Target, a PqqD family protein: MSLKVSRNPAVDLAPMKNESVLFQPETNKFCLLNATAAFLWNQLERPCTVTELAQKLCDHFDGVSLTEAIRDVEQTVNELLSTKCLTSSQI

Starting antibody Fv: VH: QVQLVQSGAEVKKPGSSVKVSCKASGDTDKYLTISWVRQAPGQGLEWMGGILINYDLKNYAPKFQDTVTITADKSTNTVYMEMRSLRSEDTAVYYCASVEDTGTGNTVLGPWGQGTLVTVSS VL: QSALTQPASVSGSPGQSITISCTGTSSDVRNLKYISWYQQHPGKAPKLMIFDVTKRPSGVSNRFSGSKSGNTASLTISGLQVEDEADYYCSSYIKKKKIRVFGGGTKLTVL

The predicted pose of the binder on its target:
């Protein structure tokens, strides 16, 4: 079974005018979300695998193939896991 | 450069199955994606399906969805195409091909394996 | 029924230019954005000649060019040579469905 990721419920979307920004209270740090990361954050109302997120990204952005989406999602998810903005579980 | 080497020719009876292998070597990465394409004698190319090996992510042309199973062995970068319930019209050369992204959301095929002739006759 | 329609054959003499057409017949391919062209000599695997409608891979002669207009993509071969005699296939990736389709192929004869 694949690894699933979820939003960390302790992390908040900070009120910003023109950017998606997360606040992680454990680290007391802000994380600016680029377009990819903001899109993925919005998709995580429920836990998702990398391949599920990549499919959604590929379908939403016209210039990205599924393989490119997988690469982008892995990089973005790993960054958000390292900042504790996402959590992971094995299913 | 990726190199693809396929298993040898097969002769099968109608109603049986065949499993063709395609081993990838050379400059592979964890995103290696392989397609299967067949060509009946004197006929055109027909895309059957493909697999992104390390994610076991598969897709099939609708025509083949019920009779073809594509699998992989990640440890050897070997892909298998199994076709069940063979009929004489399944006589063809079966190619595997690497899938490359073009950077625009598009993909193309190449390099290709040498092809595997599968003959289905009574 | 292929979503991409090609003439069964075309012919030309050495030095002439010829064009092979590929017409999209379904909504899945109607914008022809992902058209590529493959050359296949007898007994050989196909070789990519054109991708993304107009682009040539490294090592492909600039005698080969691609274009599109409306629902039709075209492969043009200028300065026709005997070794250009082969079968030519257009192909489209259908991103929404994650599948690929090929045209029926065109046999090019060089006289």
């Amino acid at each position: 079974m694949s690894l699933k990721v979820s939003r960390n419920p302790a992390v908040d979307l900070a009120p910003m005018k023109n950017e998606s920004v997360l606040f992680q209270p454990e680290t007391n740090k802000f994380c600016l979300l680029n377009a990819t990361a903001a899109f993925l954050w919005n998709q995580l109302e429920r836990p998702c695998t990398v391949t599920e997120l990549a499919q959604k990204l590929c379908d939403h952005f016209d210039g990205v193939s599924l393989t490119e989406a997988i690469r982008d999602v892995e990089q973005t998810v790993n960054e958000l896991l390292s900042t504790k903005c996402l959590t992971s579980s094995q299913i | 450069q990726v190199q693809l080497v396929q298993s040898g020719a097969e002769v099968k009876k109608p109603g049986s199955s065949v499993k063709v292998s395609c081993k990838a070597s050379g400059d592979t990465d964890k995103y290696l994606t392989i397609s299967w394409v067949r060509q009946a004698p004197g006929q055109g190319l027909e895309w059957m399906g493909g697999i992104l090996i390390n994610y076991d992510l598969k897709n099939y042309a609708p025509k083949f969805q019920d009779t073809v199973t594509i699998t992989a062995d990640k440890s050897t970068n070997t892909v298998y195409m199994e076709m069940r319930s063979l009929r004489s019209e399944d006589t063809a050369v079966y190619y595997c091909a690497s899938v490359e992204d073009t950077g625009t959301g598009n993909t193309v095929l190449g390099p290709w394996g040498q092809g595997t002739l599968v003959t289905v006759s009574s | 029924q292929s979503a991409l329609t090609q003439p069964a054959s075309v012919s030309g003499s050495p030095g002439q230019s010829i064009t092979i057409s590929c017409t999209g017949t379904s909504s899945d391919v109607r914008n022809l954005k992902y058209i590529s062209w493959y050359q296949q000599h007898p007994g050989k695997a196909p070789k990519l000649m054109i991708f993304d409608v107009t682009k040539r891979p490294s090592g492909v002669s600039n005698r080969f060019s691609g274009s599109k207009s409306g629902n039709t993509a075209s492969l043009t071969i200028s300065g026709l040579q005997v070794e250009d005699e082969a079968d030519y296939y257009c192909s489209s990736y259908i991103k929404k469905k994650k599948i690929r389709v090929f045209g029926g192929g065109t046999k090019l004869t060089v006289l």

The site is a target loop, Phe61 to Ser65, and the helices on either side. The first helix presents Thr51, Gln55, Cys58 and Asp59. The second offers a hydrophobic patch, Leu66 and Ile70, among the polar Thr67, Glu68, Arg71 and Glu74. At the start, the antibody's heavy chain mainly covers the second helix, while its light chain reaches the loop and the end of the first.

Residues are numbered sequentially along each chain, not by an antibody scheme. All structures and outcomes here are computed predictions, and none has been measured experimentally.

## Round 1: heavy-chain G103S

If G103S is made in CDR-H3, the antibody is predicted to bind far worse. Heavy-chain Gly103 only grazes the target's Gly63 and Glu68, yet with serine no reliable pose emerges. Such faint contacts do not explain the loss, but the loop may need a backbone conformation that glycine adopts most easily. The starting design remains the parent sequence.

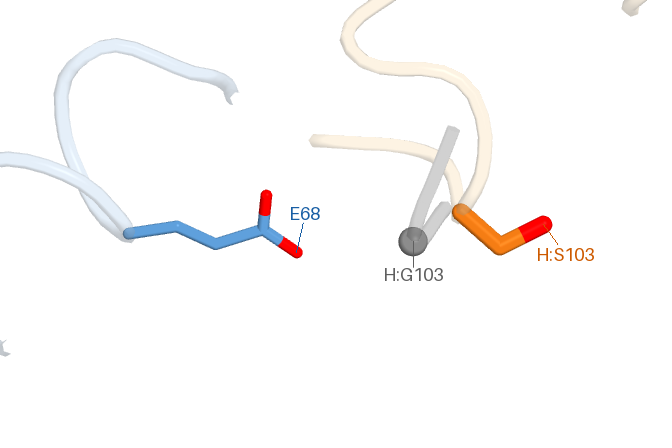
Heavy-chain G103S beside target Glu68, with the old side chain gray, the new one orange and the target blue. Here and below, any dashes link polar atoms that lie close in one sampled model; only those that persist from model to model count as bonds in the text.

## Round 2: heavy-chain G105N

Scoring G105N suggests much poorer binding, and it is dropped. Heavy-chain Gly105, also in CDR-H3, forms a backbone-to-backbone hydrogen bond with target Gly63, whereas the asparagine variant cannot be placed with confidence. Two main chains this close probably leave little room for a side chain.

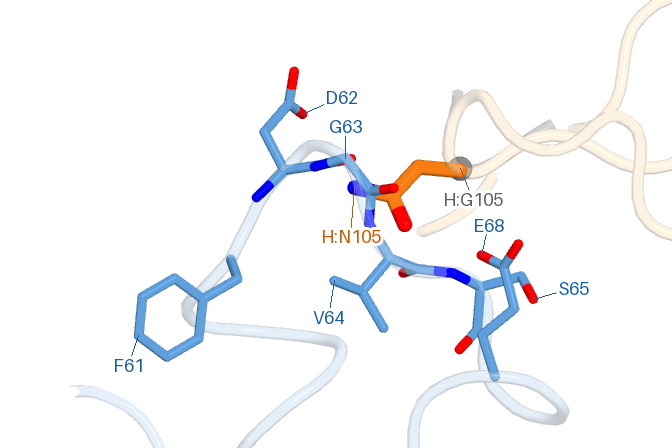
Heavy-chain G105N, laid onto the parent's pose, with target Phe61 to Ser65 and Glu68.

## Round 3: heavy-chain L52I

The predicted effect of L52I on affinity is beneficial, and the variant becomes the parent sequence. In CDR-H2, heavy-chain Leu52 merely brushes target Ile70, while isoleucine packs against Leu66 and Thr67. Target Thr67 also gains a hydrogen bond from heavy-chain Asp101, though it loses packing with heavy-chain Tyr31. The two side chains are isomers, so the advantage probably lies in shape, with a branch nearer the backbone suiting this helix.

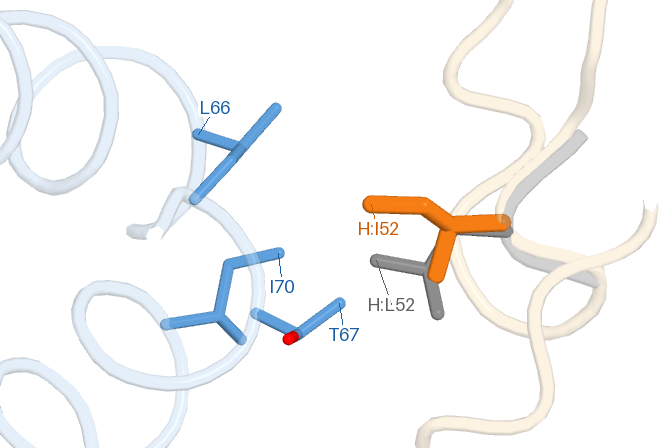
Heavy-chain L52I with target Leu66, Thr67 and Ile70.

## Round 4: heavy-chain Y31W

With Y31W in CDR-H1, the antibody is expected to bind worse, so tyrosine stays. Both rings rest on target Ile70 and Arg71, but only heavy-chain Tyr31 hydrogen-bonds to Glu74. A larger aromatic surface apparently cannot replace a well-placed donor for that carboxylate.

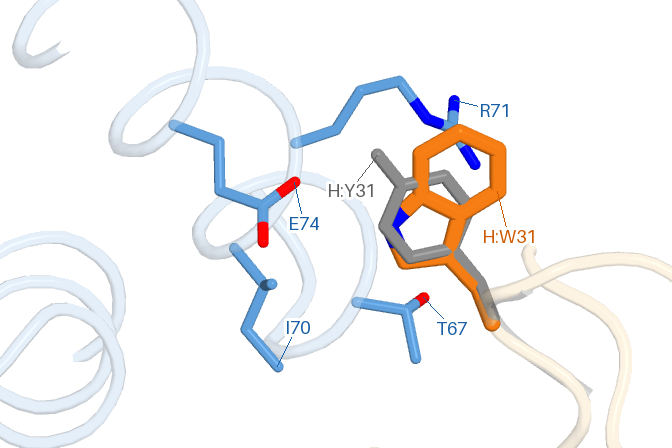
Heavy-chain Y31W with target Thr67, Ile70, Arg71 and Glu74.

## Round 5: heavy-chain G103Y

Modelling G103Y suggests poorer binding, and it is set aside. Like glycine, heavy-chain Tyr103 only skims target Gly63 and Glu68, adding a faint touch on Arg71, while heavy-chain Asp101 stops packing against Glu68. The ring seems to disturb CDR-H3 for little return. Since the smaller serine also loses ground, bulk alone is an unlikely cause.

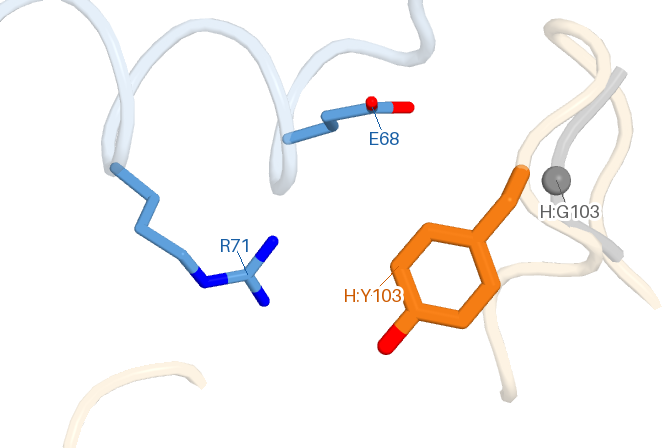
Heavy-chain G103Y with target Glu68 and Arg71.

## Round 6: heavy-chain T104N

No appreciable effect on affinity is expected from T104N, and the parent sequence stands. Threonine and asparagine at this CDR-H3 position both make only glancing contact with target Asp62 and Gly63, so exchanging these small polar groups alters little.

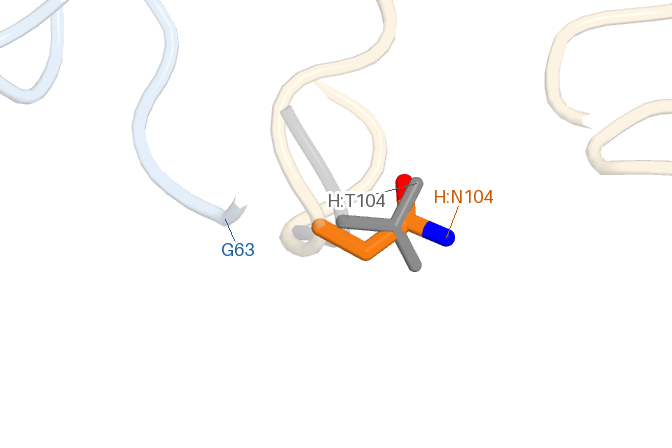
Heavy-chain T104N with target Gly63.

## Round 7: light-chain R100Y

If R100Y is made in CDR-L3, the antibody is predicted to bind better, and the mutation joins heavy-chain L52I in the parent sequence. Neither light-chain Arg100 nor Tyr100 keeps a lasting contact with the target, so the contacts do not explain the gain. An indirect effect on loop support or chain pairing is conceivable.

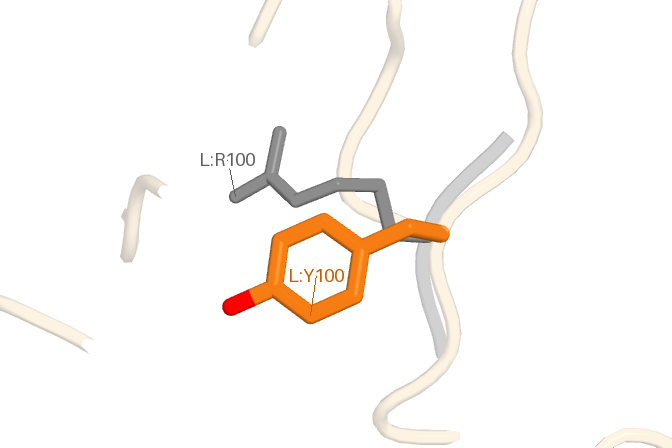
Light-chain R100Y, with no target residue near enough to be drawn.

## Round 8: heavy-chain Y31Q

Scoring Y31Q points to much poorer binding, and it is rejected. In the current parent sequence, heavy-chain Tyr31 lies against target Thr67, Ile70 and Arg71 and hydrogen-bonds to Glu74. Glutamine scarcely reaches Ile70. Heavy-chain Lys30 also loses its salt bridge to target Glu74, and heavy-chain Ile52 shifts from Thr67 to Ile70.

Heavy-chain Tyr55 gains packing with target Val50, and heavy-chain Asp101 a salt bridge with Arg71, without making up the deficit. The ring at position 31 appears to hold its neighbours in register.

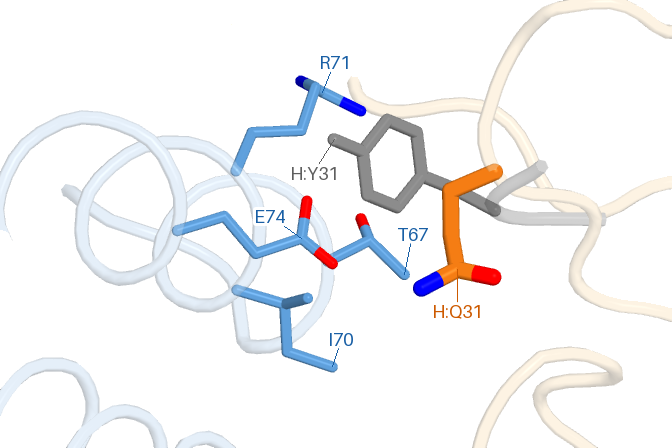
Heavy-chain Y31Q with target Thr67, Ile70, Arg71 and Glu74.

## Round 9: heavy-chain T104N

The expected effect of T104N on affinity, now alongside light-chain Tyr100, is again negligible. Either residue stays at the fringe of target Asp62 and Gly63. Light-chain Lys95 loses its packing against target Cys58 at no evident cost, and threonine is retained.

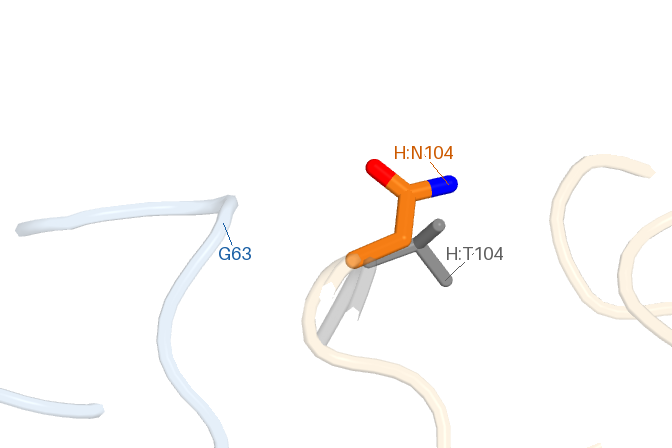
Heavy-chain T104N near target Gly63.

## Round 10: light-chain K98N

With K98N in CDR-L3, the antibody is predicted to bind far worse, so lysine stays. Light-chain Lys98 forms a salt bridge with target Asp59 and packs against Leu66, a double role suited to a charged tip on a long hydrocarbon stem. Short, neutral asparagine loses the bridge and hardly meets Leu66. Heavy-chain Tyr55 also ceases to pack against target Glu74.

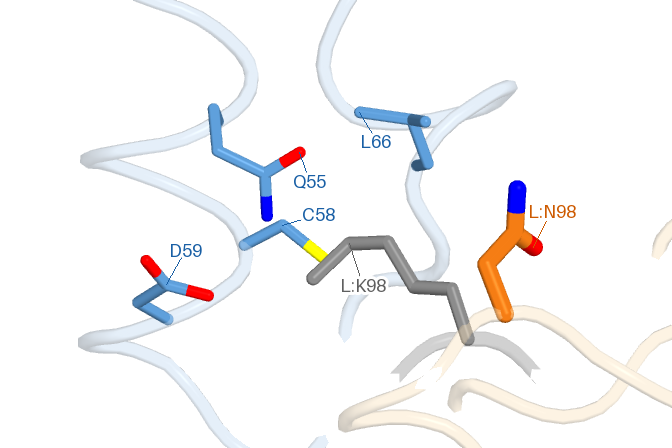
Light-chain K98N with target Gln55, Cys58, Asp59 and Leu66.

## Round 11: heavy-chain G105A

The computed effect of G105A on affinity is detrimental, and glycine is kept. Alanine packs against target Gly63 and Val64 but gives up the backbone hydrogen bond to Gly63. Target Thr67 loses both its packing with heavy-chain Ile52 and its hydrogen bond with heavy-chain Asp101. That aspartate is relieved of the nearby like charge of target Glu68, which does not compensate. Even a methyl group seems to prise the backbones apart, consistent with the asparagine result.

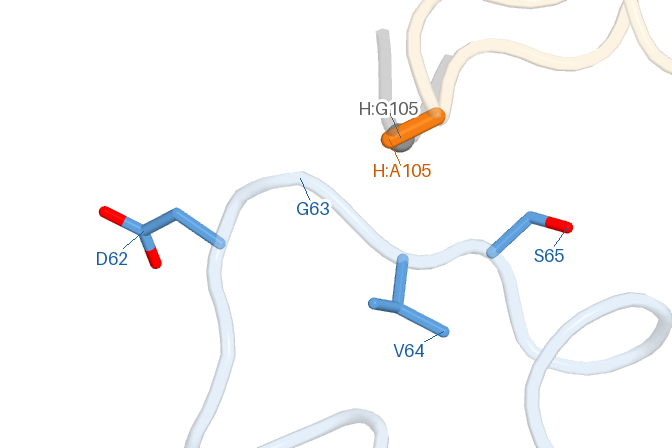
Heavy-chain G105A with target Asp62, Gly63, Val64 and Ser65.

## Round 12: heavy-chain I52L

Modelling the reversion I52L suggests poorer binding, so isoleucine remains. Packing against target Leu66 and Thr67 gives way to a light touch on Ile70, and heavy-chain Asp101 loses its hydrogen bond to Thr67. This mirrors round 3, so the preference holds with light-chain Tyr100 present.

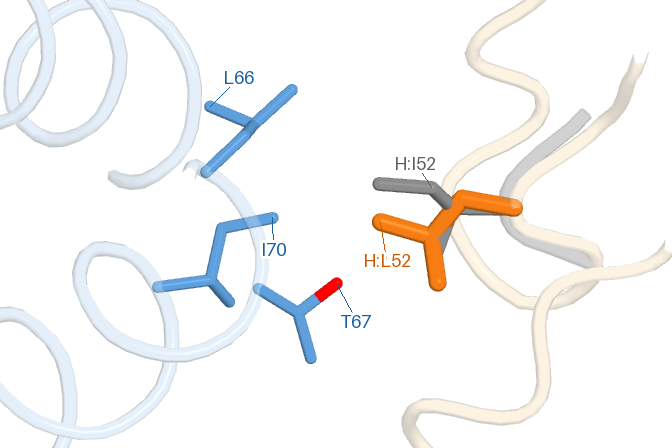
Heavy-chain I52L with target Leu66, Thr67 and Ile70.

## Round 13: light-chain K98G

If K98G is made, the antibody is expected to bind worse, and the parent sequence is unchanged. Glycine keeps neither the salt bridge to target Asp59 nor the packing against Leu66. Both replacements thus point to the value of lysine's charge and reach, although the contacts do not clearly explain why asparagine costs more.

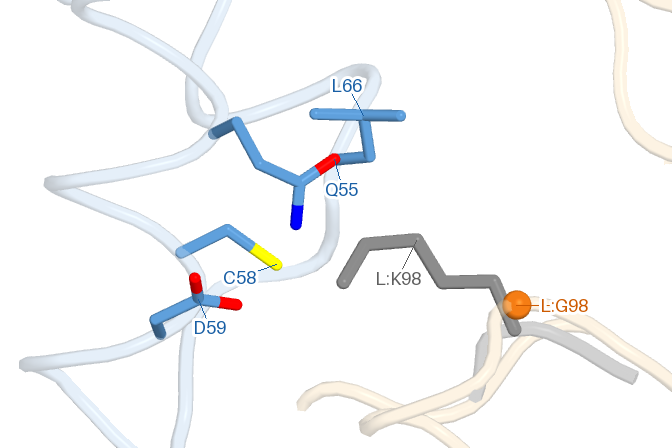
Light-chain K98G with target Gln55, Cys58, Asp59 and Leu66.

## Round 14: heavy-chain Y31T

Scoring Y31T suggests far weaker binding, and it is discarded. Threonine only grazes target Ile70 and Glu74, losing tyrosine's packing and hydrogen bond. The neighbours rearrange as they do with glutamine, including the broken salt bridge from heavy-chain Lys30 to Glu74, and heavy-chain Asp101 additionally loses its hydrogen bond to target Ser65. A hydroxyl seems of little use here without the ring to position it.

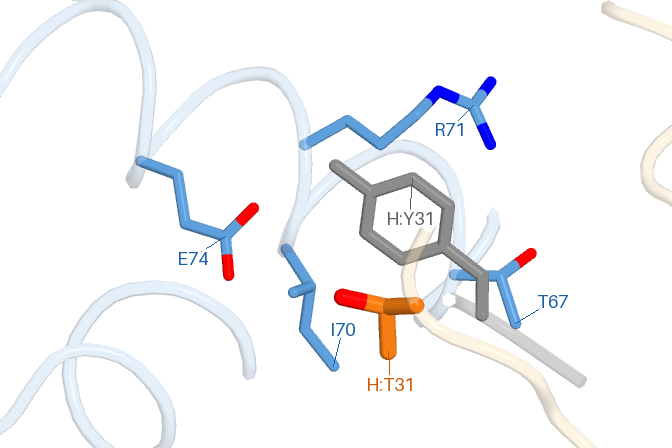
Heavy-chain Y31T with target Thr67, Ile70, Arg71 and Glu74.

## Round 15: heavy-chain I52M

The predicted effect of I52M on affinity is unfavourable, and it is not carried forward. Methionine packs against target Thr67 and Ile70 but leaves Leu66. Heavy-chain Asp101 now rests on Thr67 without hydrogen-bonding to it. Leucine misses the same Leu66 contact and hydrogen bond, which suggests that isoleucine's shape matters beyond its hydrophobicity.

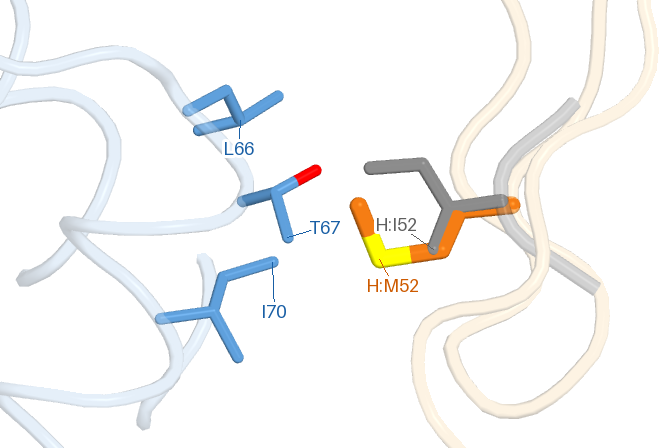
Heavy-chain I52M with target Leu66, Thr67 and Ile70.

## Round 16: heavy-chain L57V

With L57V in CDR-H2, the antibody is predicted to bind about equally well, and leucine is retained. Heavy-chain Leu57 lies against target Thr51 and Leu66, while the shorter valine keeps only Thr51. The loss may be tolerated because heavy-chain Ile52 and light-chain Lys98 still cover Leu66.

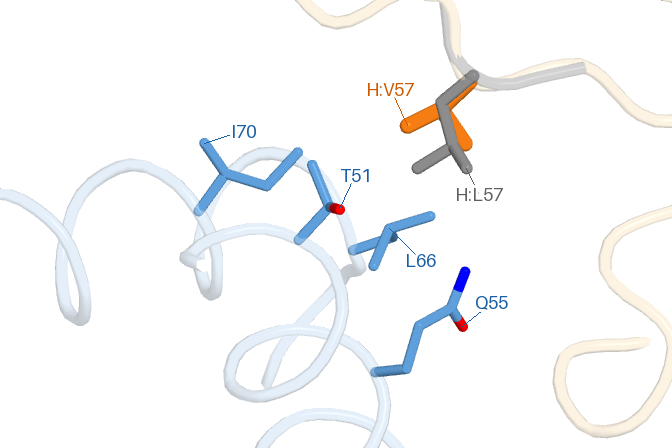
Heavy-chain L57V with target Thr51, Gln55, Leu66 and Ile70.

## The resulting design

The best design carries heavy-chain L52I and light-chain R100Y. Its predicted binding is far better than that of the start, and its interface is modelled with moderate confidence.

Final sequence: VH: QVQLVQSGAEVKKPGSSVKVSCKASGDTDKYLTISWVRQAPGQGLEWMGGIIINYDLKNYAPKFQDTVTITADKSTNTVYMEMRSLRSEDTAVYYCASVEDTGTGNTVLGPWGQGTLVTVSS VL: QSALTQPASVSGSPGQSITISCTGTSSDVRNLKYISWYQQHPGKAPKLMIFDVTKRPSGVSNRFSGSKSGNTASLTISGLQVEDEADYYCSSYIKKKKIYVFGGGTKLTVL

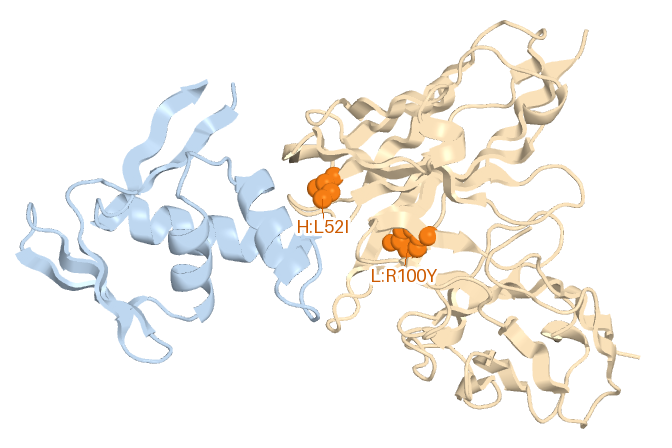
The final complex, with the target pale blue, the antibody pale orange and the side chains that differ from the start as orange spheres.

## What the target asks of a binder

Along the target's second helix, the predictions favour tyrosine at heavy-chain 31, combining aromatic packing with a hydrogen bond to Glu74, and β-branched isoleucine at heavy-chain 52, against Leu66 and Thr67. Near the target loop they favour glycine at heavy-chain 103 and 105, the latter pairing with the backbone of Gly63. Light-chain 98 is best served by a long, positive side chain spanning target Asp59 and Leu66, and light-chain 100 by tyrosine over arginine, for reasons unresolved.

Other modelled contacts remain untested by mutation. Heavy-chain Lys30 and Tyr55 engage target Glu74, and heavy-chain Asp101 bonds to Ser65 and Thr67. Light-chain Lys33 pairs with target Asp62, and light-chain Lys95 bonds to the backbone in and beside the loop.

Heavy-chain 57 and 104 tolerate the conservative exchanges tried. The predictions argue against adding side chains at the two glycines, shortening and neutralising light-chain Lys98, or replacing heavy-chain Tyr31 or Ile52 with residues that reproduce only part of their shape and chemistry.